Researcher: The target is a DUF1330 domain-containing protein from Eurotiomycetes, with this sequence: MLVDNNTLLSKIPNSLPPDTPVIMLNLLQWNEKATYTQDYALPPCSGREAYMHRYIPAFSAIASKVGGFTVLYMGVPVSMLVGPEEDNNKWDIAALVKYPNIETFRRIVGSEEYATAALQHRDAALKDWRLFVTTESEP

The starting design is an 86-residue minibinder: QSLFDLLDEHGDDFSFAFSLVQQYLKDSKGSKEAKEEARKRIKETAKASDPEYAEFLAGSLLAYAAINGGEEDVEDAKELIKEILQ

The predicted pose of the binder on its target:
């Protein structure tokens, strides 16, 4: 079950330096069919279609106002060589998404526009999700 | 080709769609001729693209109209979407 957005917001760290770029590590699992709770202007679709065709554009439109983001990597998981057995073949997409700082991420997902225009697509699209906040380390 | 395929090859496809939609919203505030030309560009792009990119373009139209435009832009976007997804 996905965490609600208020719980996500409460978990965003407050201790990161304000100018440090962050890279979000994502594992996403689609619903087979997008599970909208209300009719949406476009037809019923798959979870993948709701995420890729509806959520990403909405997220991008919001992000463009406050600092943007960069997709560093997006790939299709093939096999989990080490990890819980229930995770093998569970994940549909792995992605690394860079933000200028943690506040940019917080402002996007904490915005009223996100709650009213983007969140519905995320919740309709995803069966499960892992999101790790990381910063680059220097060797 | 899928939106998931070859991020290197299609990394800018998101930016192109977003730029096209943002220009559409800007031109829709202009003359009737500018609006019609902007609609034509979007229809031609959708026709030249695979069906999945046309779906992505439709989602982008609706999202940007709802977030960066107004009620009239949303209704105009819905009408254009019917034309490009038929």
């Amino acid at each position: 079950m996905l965490v609600d957005n208020n719980t996500l917001l409460s978990k965003i760290p407050n201790s990161l330096p304000p100018d440090t770029p962050v890279i979000m590590l994502n594992l996403l699992q689609w619903n087979e069919k997008a599970t909208y709770t209300q009719d949406y202007a476009l037809p019923p679709c798959s979870g993948r279609e709701a995420y890729m065709h509806r959520y990403i554009p909405a997220f991008s439109a919001i992000a463009s106002k406050v600092g943007g983001f960069t997709v560093l990597y997006m790939g299709v998981p093939v096999s989990m060589l080490v990890g819980p057995e229930e995770d093998n073949n569970k994940w549909d997409i792995a992605a690394l998404v860079k933000y200028p700082n943690i506040e940019t991420f917080r402002r996007i997902v904490g915005s009223e526009e996100y709650a009213t225009a983007a969140l519905q697509h995320r919740d309709a699209a995803l069966k499960d999700w892992r999101l790790f906040v990381t910063t680059e380390s220097e060797p | 080709q899928s939106l998931f395929d070859l991020l290197d090859e299609h990394g800018d496809d998101f930016s192109f769609a977003f730029s096209l939609v943002q220009q559409y919203l800007k031109d829709s505030k202009g003359s009737k001729e500018a609006k019609e030309e902007a609609r034509k560009r979007i229809k031609e792009t959708a026709k030249a693209s695979d069906p999945e990119y046309a779906e992505f373009l439709a989602g982008s139209l609706l999202a940007y109209a709802a977030i960066n435009g107004g009620e009239e832009d949303v209704e105009d976007a819905k009408e254009l979407i019917k034309e490009i997804l038929q």

How does it sit?

Modeller: All structures and effects on binding here are computational judgements from a model's assessment of the interface, not measurements. The binder's fourth helix lies along the target, with Glu52 pairing with target Arg48, Phe56 against target His53 and Pro57, and Ile67 among target Ala58, Ala61, Ile62 and Ala117. The binder's first, second and fifth helices add contacts around it.

Researcher: The first mutant combines F4E and L62M. Binder Phe4 rests on target Met74, and binder Leu62 on target Tyr40 and Leu42. What happens?

Modeller: It is far more likely to bind, by the model, and becomes the template. Glu4 has no stable partner, while Met62 lies against target Leu42. These contacts don't explain the gain, and neither mutation can be credited alone.

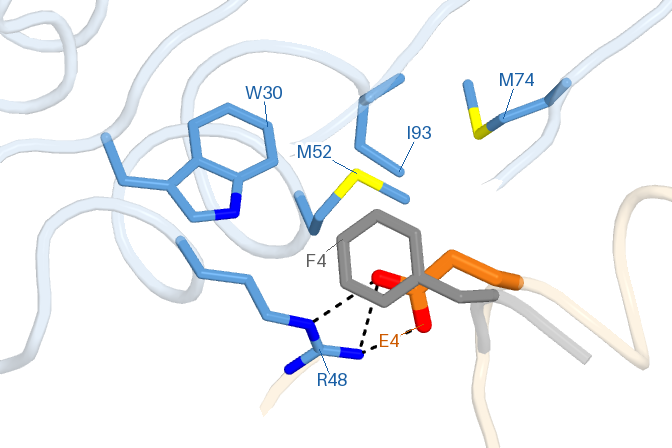
F4E near target Arg48, Met52 and Met74, with the old side chain gray, the new one orange and target residues blue. These views use one predicted model apiece and draw its polar contacts as dashes; a bond that most other predictions lack is treated as absent in the text.

Researcher: What about F18Q with E52K? Binder Phe18 covers target Pro57 and Ser60, while Glu52 makes its salt bridge and hydrogen-bonds to target His53.

Modeller: The pair is predicted to be very harmful, and the binder has no reliable placement. A lysine could repel target Arg48, and glutamine gives up an aromatic surface suited to proline. Either might be responsible.

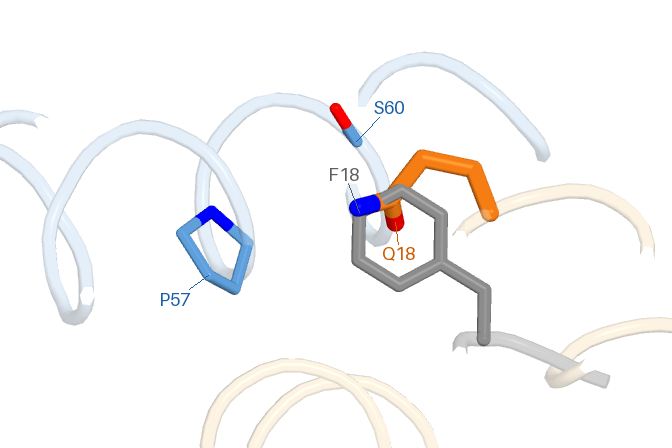
F18Q beside target Pro57 and Ser60.

Researcher: Next come E4P and K78R. Binder Glu4 has no lasting contact, and Lys78 leans on target Ala41.

Modeller: The calculation disfavors this mutant. Neither new residue holds on to the target, and binder Met62 leaves target Leu42, although binder Phe56 and Tyr64 gain contacts. Proline may disturb the first helix, or the loosened grip on the target's loop may matter.

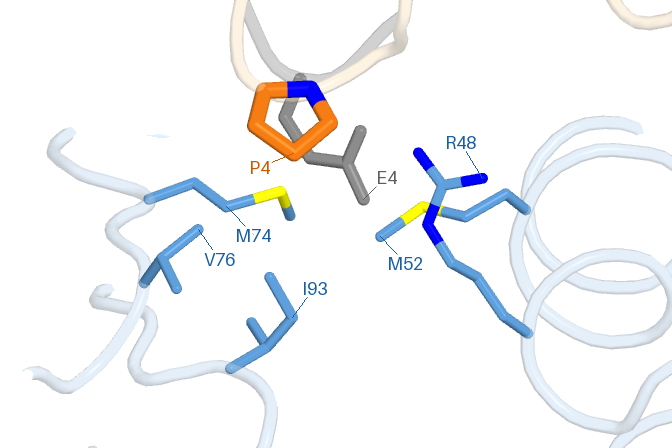
E4P near target Arg48, Met52 and Met74.

Researcher: And G59D with M62L? Binder Gly59 just grazes target Leu42, His53 and Pro57, and Met62 sits on that same leucine.

Modeller: Binding is much less likely, by the model, which cannot place the binder with confidence. The starting design docks with Leu62, so I suspect the aspartate, which puts bulk and charge where there may be room only for glycine.

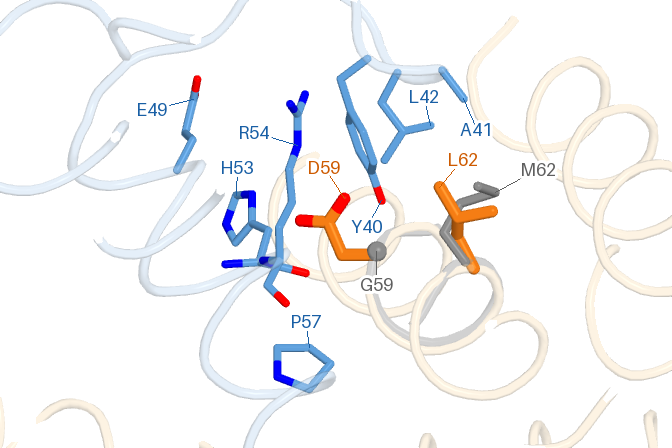
M62L and G59D laid onto the template's pose, near target Tyr40, Leu42, His53 and Pro57.

Researcher: How do F56I and A58P fare? Binder Phe56 lies over target His53 and Pro57, and binder Ala58 only brushes target Leu42.

Modeller: They are strongly disfavored by the calculation, and no dependable pose emerges. Proline lacks the backbone hydrogen a helix needs and could distort the main binding helix, while isoleucine cannot offer a flat ring.

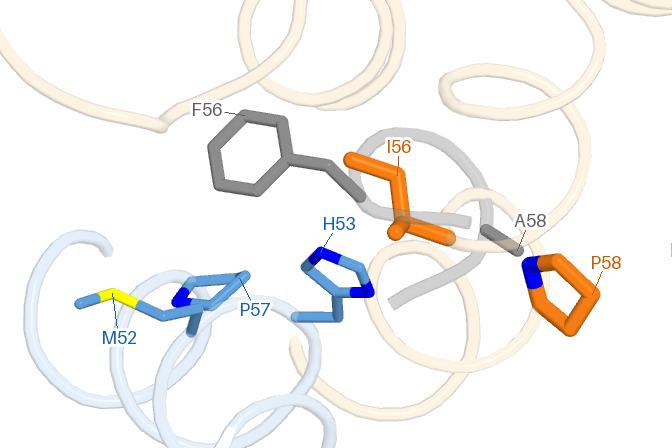
F56I and A58P near target Met52, His53 and Pro57.

Researcher: Then there is Y64S with I67L. Binder Tyr64 rests on target Ala61. Binder Ile67 fills its nonpolar patch, with a backbone hydrogen bond to target Lys65.

Modeller: The predicted harm is large, and the docking becomes uncertain. Serine probably leaves target Ala61 uncovered, and leucine, branching farther from the backbone, may fit the patch differently. Their effects can't be separated.

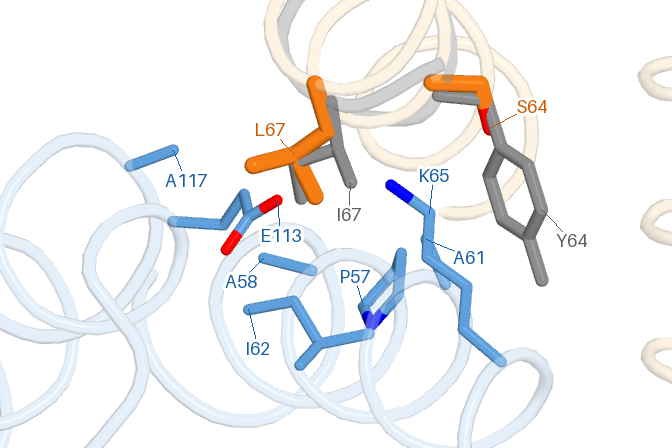
I67L and Y64S laid onto the template's pose, near target Ala58, Ala61, Ile62, Lys65 and Ala117.

Researcher: Suppose the mutations are Y64F and K78L, at the binder residues touching target Ala61 and Ala41, respectively.

Modeller: That mutant is less likely to bind, by the model. Phe64 covers target Ser60 and Ala61, and binder Asn68 gains hydrogen bonds, but Leu78 makes no firm contact. Binder Glu52 also loses target His53, and binder Ser60 loses target Pro57. Gains at one end of the helix apparently don't repay losses toward the other.

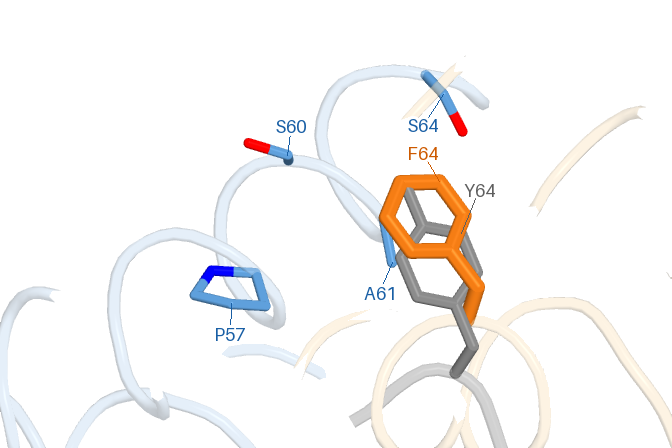
Y64F beside target Pro57, Ser60, Ala61 and Ser64.

Researcher: What of E4Q with N68D? Binder Glu4 still lacks a regular partner, and Asn68 hydrogen-bonds to target Lys65.

Modeller: This combination is predicted to be harmful. Asp68 forms a salt bridge with target Lys65, Gln4 stays unengaged, and binder Ser60 slips off target Pro57. An exposed salt bridge may add little because water competes for both charges, and losing the acid at binder position 4 could also cost something.

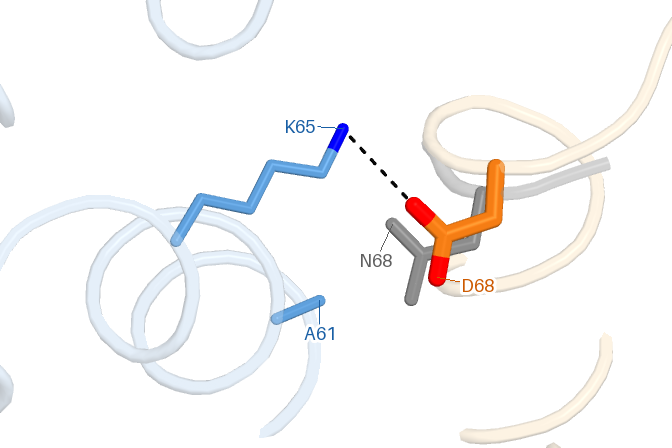
N68D beside target Ala61 and Lys65.

Researcher: Now take E52D and I81A. Binder Glu52 engages target Arg48 and His53, and Ile81 presses on target Leu42.

Modeller: The calculation favors this mutant, making it the template, with F4E and L62M retained. Asp52 keeps the salt bridge and hydrogen bond and adds a backbone hydrogen bond with target His53, while Ala81 hardly reaches target Leu42. The shorter acid may draw the helix closer, though the smaller residue at 81 could also help it settle.

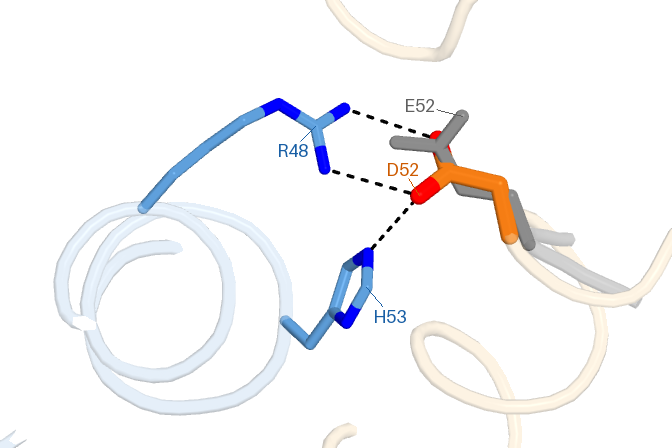
E52D beside target Arg48 and His53.

Researcher: On that template, what do L3R and M62I do? Binder Leu3 touches target Met52, and Met62 touches target Leu42.

Modeller: Together they are predicted to be harmless, with no clear gain, so the template stays. Arg3 finds no fixed partner, and Ile62 reaches target Tyr40 as well as Leu42. Binder Ile67 loses target Ala58 and Ala117, and binder Asn68 its hydrogen bond, so gains and losses may cancel.

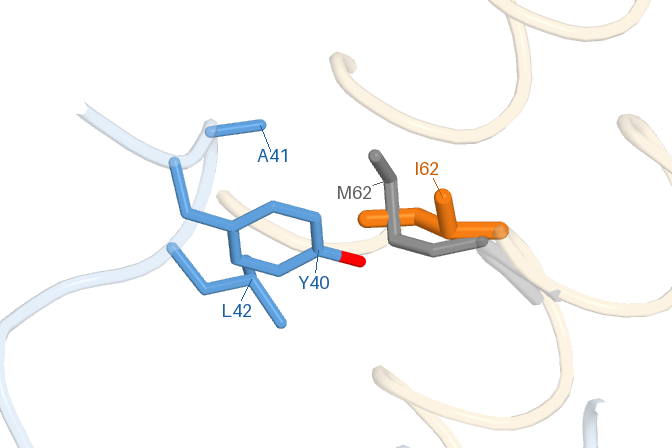
M62I beside target Tyr40, Ala41 and Leu42.

Researcher: And L3R with Q22K? Binder Leu3 is on target Met52, while Gln22 has no consistent contact.

Modeller: By the model, these make binding less likely. Lys22 stays free, Arg3 sits near the like charge of target Arg48, and binder Asp52 loses its backbone hydrogen bond, though binder Leu85 gains target Pro43. Repulsion may contribute, but the previous mutant tolerates Arg3, so Lys22 or the combination is also suspect.

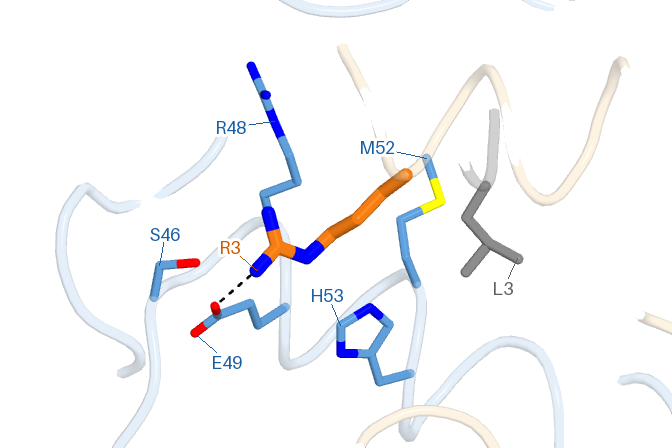
L3R near target Arg48, Glu49, Met52 and His53.

Researcher: Consider E4Y with K78W. In this template, binder Glu4 forms a salt bridge with target Arg48 and lies against target Met52 and Met74. Binder Lys78 meets target Ala41.

Modeller: The calculation heavily disfavors them, and no trustworthy pose remains. Tyrosine cannot replace the charge pairing, and tryptophan may be too bulky beside the target's loop.

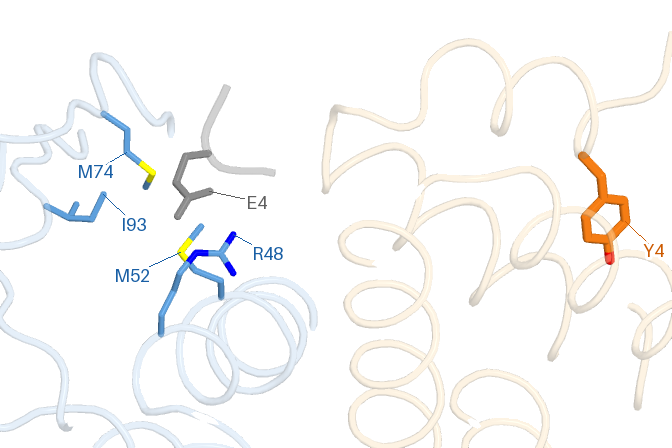
E4Y laid onto the template's pose, near target Arg48, Met52, Met74 and Ile93.

Researcher: What about Q22K with F56M? Binder Gln22 has no settled contact, and Phe56 spans target His53 and Pro57.

Modeller: This mutant is far less likely to bind, by the model. Lys22 remains unengaged, and Met56 reaches only His53. Binder Asp52 trades its hydrogen bonds to that histidine for simple packing, and binder Ser60 loses target Pro57. A flexible chain seems a poor substitute for the ring.

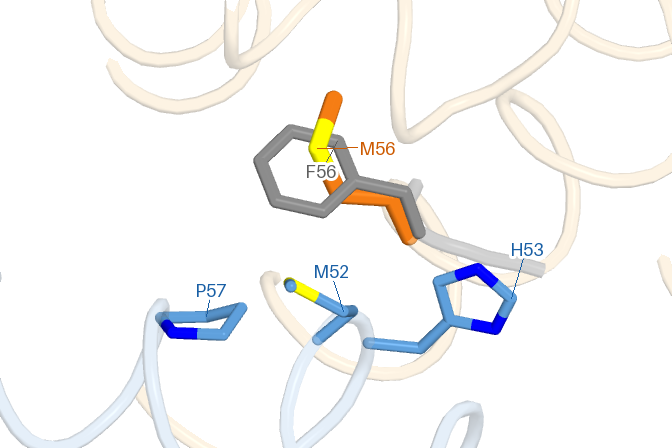
F56M beside target Met52, His53 and Pro57.

Researcher: And if F56M, at that same ring, comes with D13M? Binder Asp13 is in a loop, without a stable target contact.

Modeller: That is predicted to be very harmful too. Met13 finds no partner, Met56 again misses target Pro57, and the binder shifts. Its Phe14 replaces Phe18 on target Pro57 and Ser60, and its Leu3 leaves target Met52. Two large losses sharing F56M point toward the phenylalanine, although the mutation never appears alone.

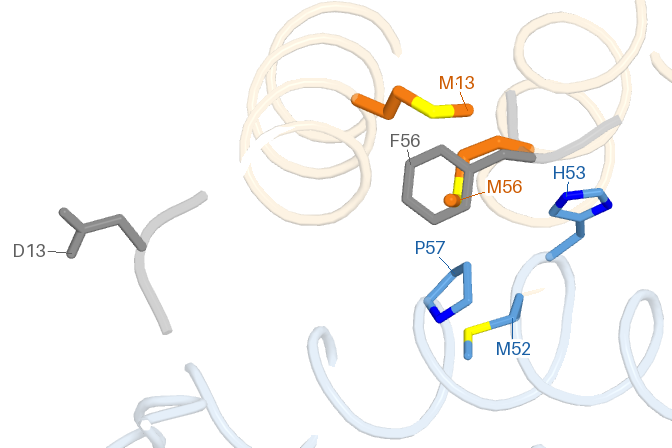
F56M and D13M, with target Met52, His53 and Pro57.

Researcher: How about F14L and F18L? Binder Phe14 has no regular target contact, and Phe18 covers target Pro57 and Ser60.

Modeller: The pair is disfavored by the calculation. Leu14 stays unengaged, and Leu18 only skims those two residues, probably because it is too small. Binder Glu55 moves away from the like charge of target Glu49, evidently without making up the loss.

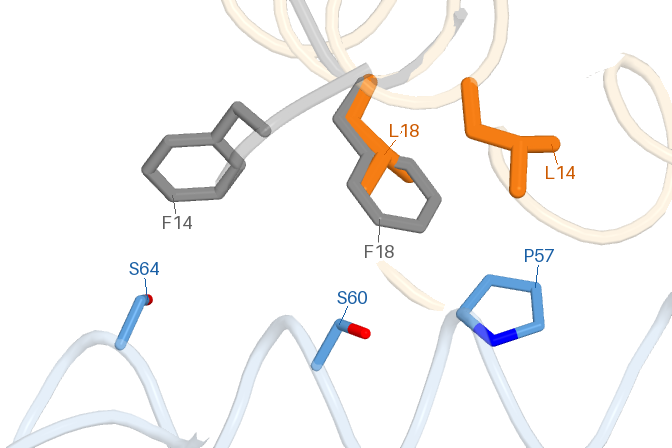
F18L and F14L, with target Pro57, Ser60 and Ser64.

Researcher: Next is L3R with H10F. Binder Leu3 contacts target Met52, and His10 holds nothing consistently.

Modeller: The model finds binding about as likely as before, and the template is kept. Arg3 lies on target Tyr73, Phe10 on target Ile56, Val71 and Met74, and binder Phe14 also reaches Ile56. Binder Asp52 loses its backbone hydrogen bond, which may offset the added nonpolar contact.

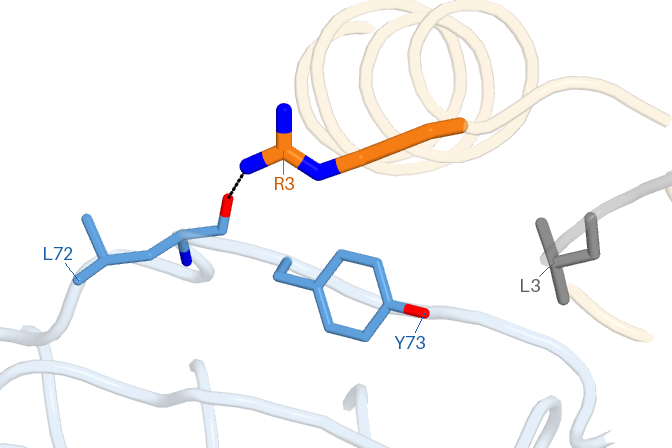
L3R near target Leu72 and Tyr73, with the old binder laid onto the new pose.

Researcher: And L3R with G11K? Binder Leu3 again starts on target Met52, and Gly11 is a loop residue with no steady partner.

Modeller: These are predicted to be harmless but no improvement, so neither is kept. Neither new side chain settles on the target, while binder Phe14 gains target Ile56. The leucine's contact appears dispensable.

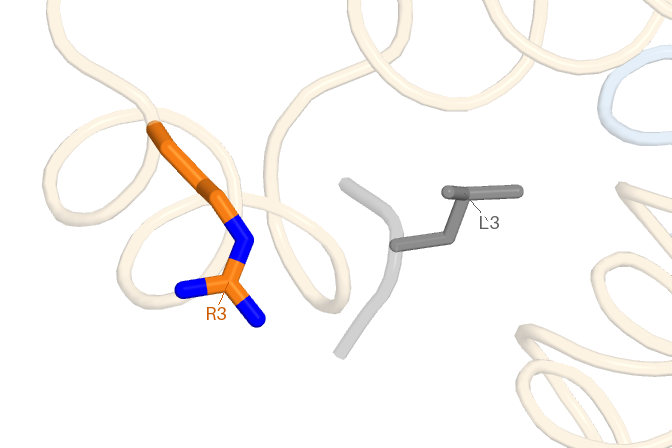
L3R with the old binder laid onto the new pose, and no target residue close enough to draw.

Researcher: What happens with D52I and N68S? Binder Asp52 bonds with target Arg48 and His53, and Asn68 with target Lys65.

Modeller: They are sharply disfavored by the calculation. Ile52 scarcely meets target His53, Ser68 scarcely meets target Lys65, and binder Ser60 loses target Pro57. Removing polar anchors from both ends of the helix probably loosens it.

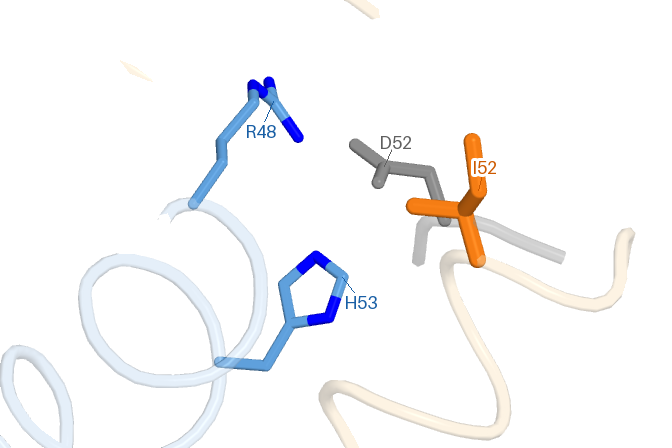
D52I beside target Arg48 and His53.

Researcher: Which design comes out best overall?

Modeller: The template carrying F4E, E52D, L62M and I81A, which has a confidently predicted interface and is far more likely to bind than the start, by the model. Its sequence is: QSLEDLLDEHGDDFSFAFSLVQQYLKDSKGSKEAKEEARKRIKETAKASDPDYAEFLAGSLMAYAAINGGEEDVEDAKELAKEILQ

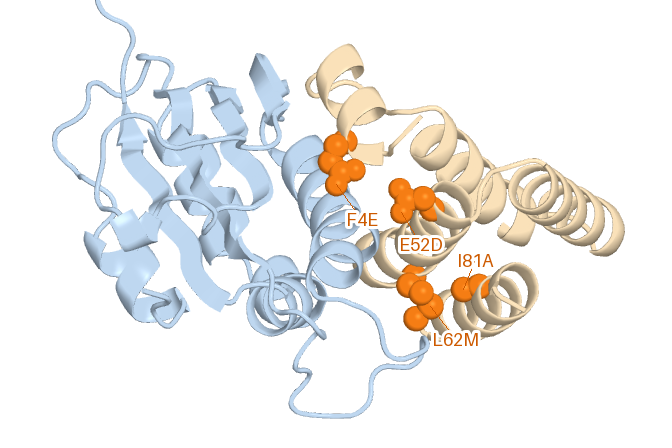
The final complex, with the target pale blue, the binder pale orange and side chains that differ from the start as orange spheres.

Researcher: So what does this target want from a binder?

Modeller: The predictions favor acids at binder positions 4 and 52, facing target Arg48, with Asp52 also hydrogen-bonding to target His53. They favor phenylalanines at binder positions 18 and 56 around target Pro57, and a nonpolar residue such as methionine or isoleucine at binder position 62 against target Leu42. The best design also keeps Tyr64 on target Ala61, Ile67 in the nonpolar patch, Asn68 on target Lys65 and Lys78 on target Ala41.

Because the mutations come in pairs, the cautions are inferences. The predictions argue against losing those acids or rings, crowding binder Gly59, or putting proline in the binder's helices. Extra contacts at the edges bring no predicted gain when the fourth helix loses some of its own.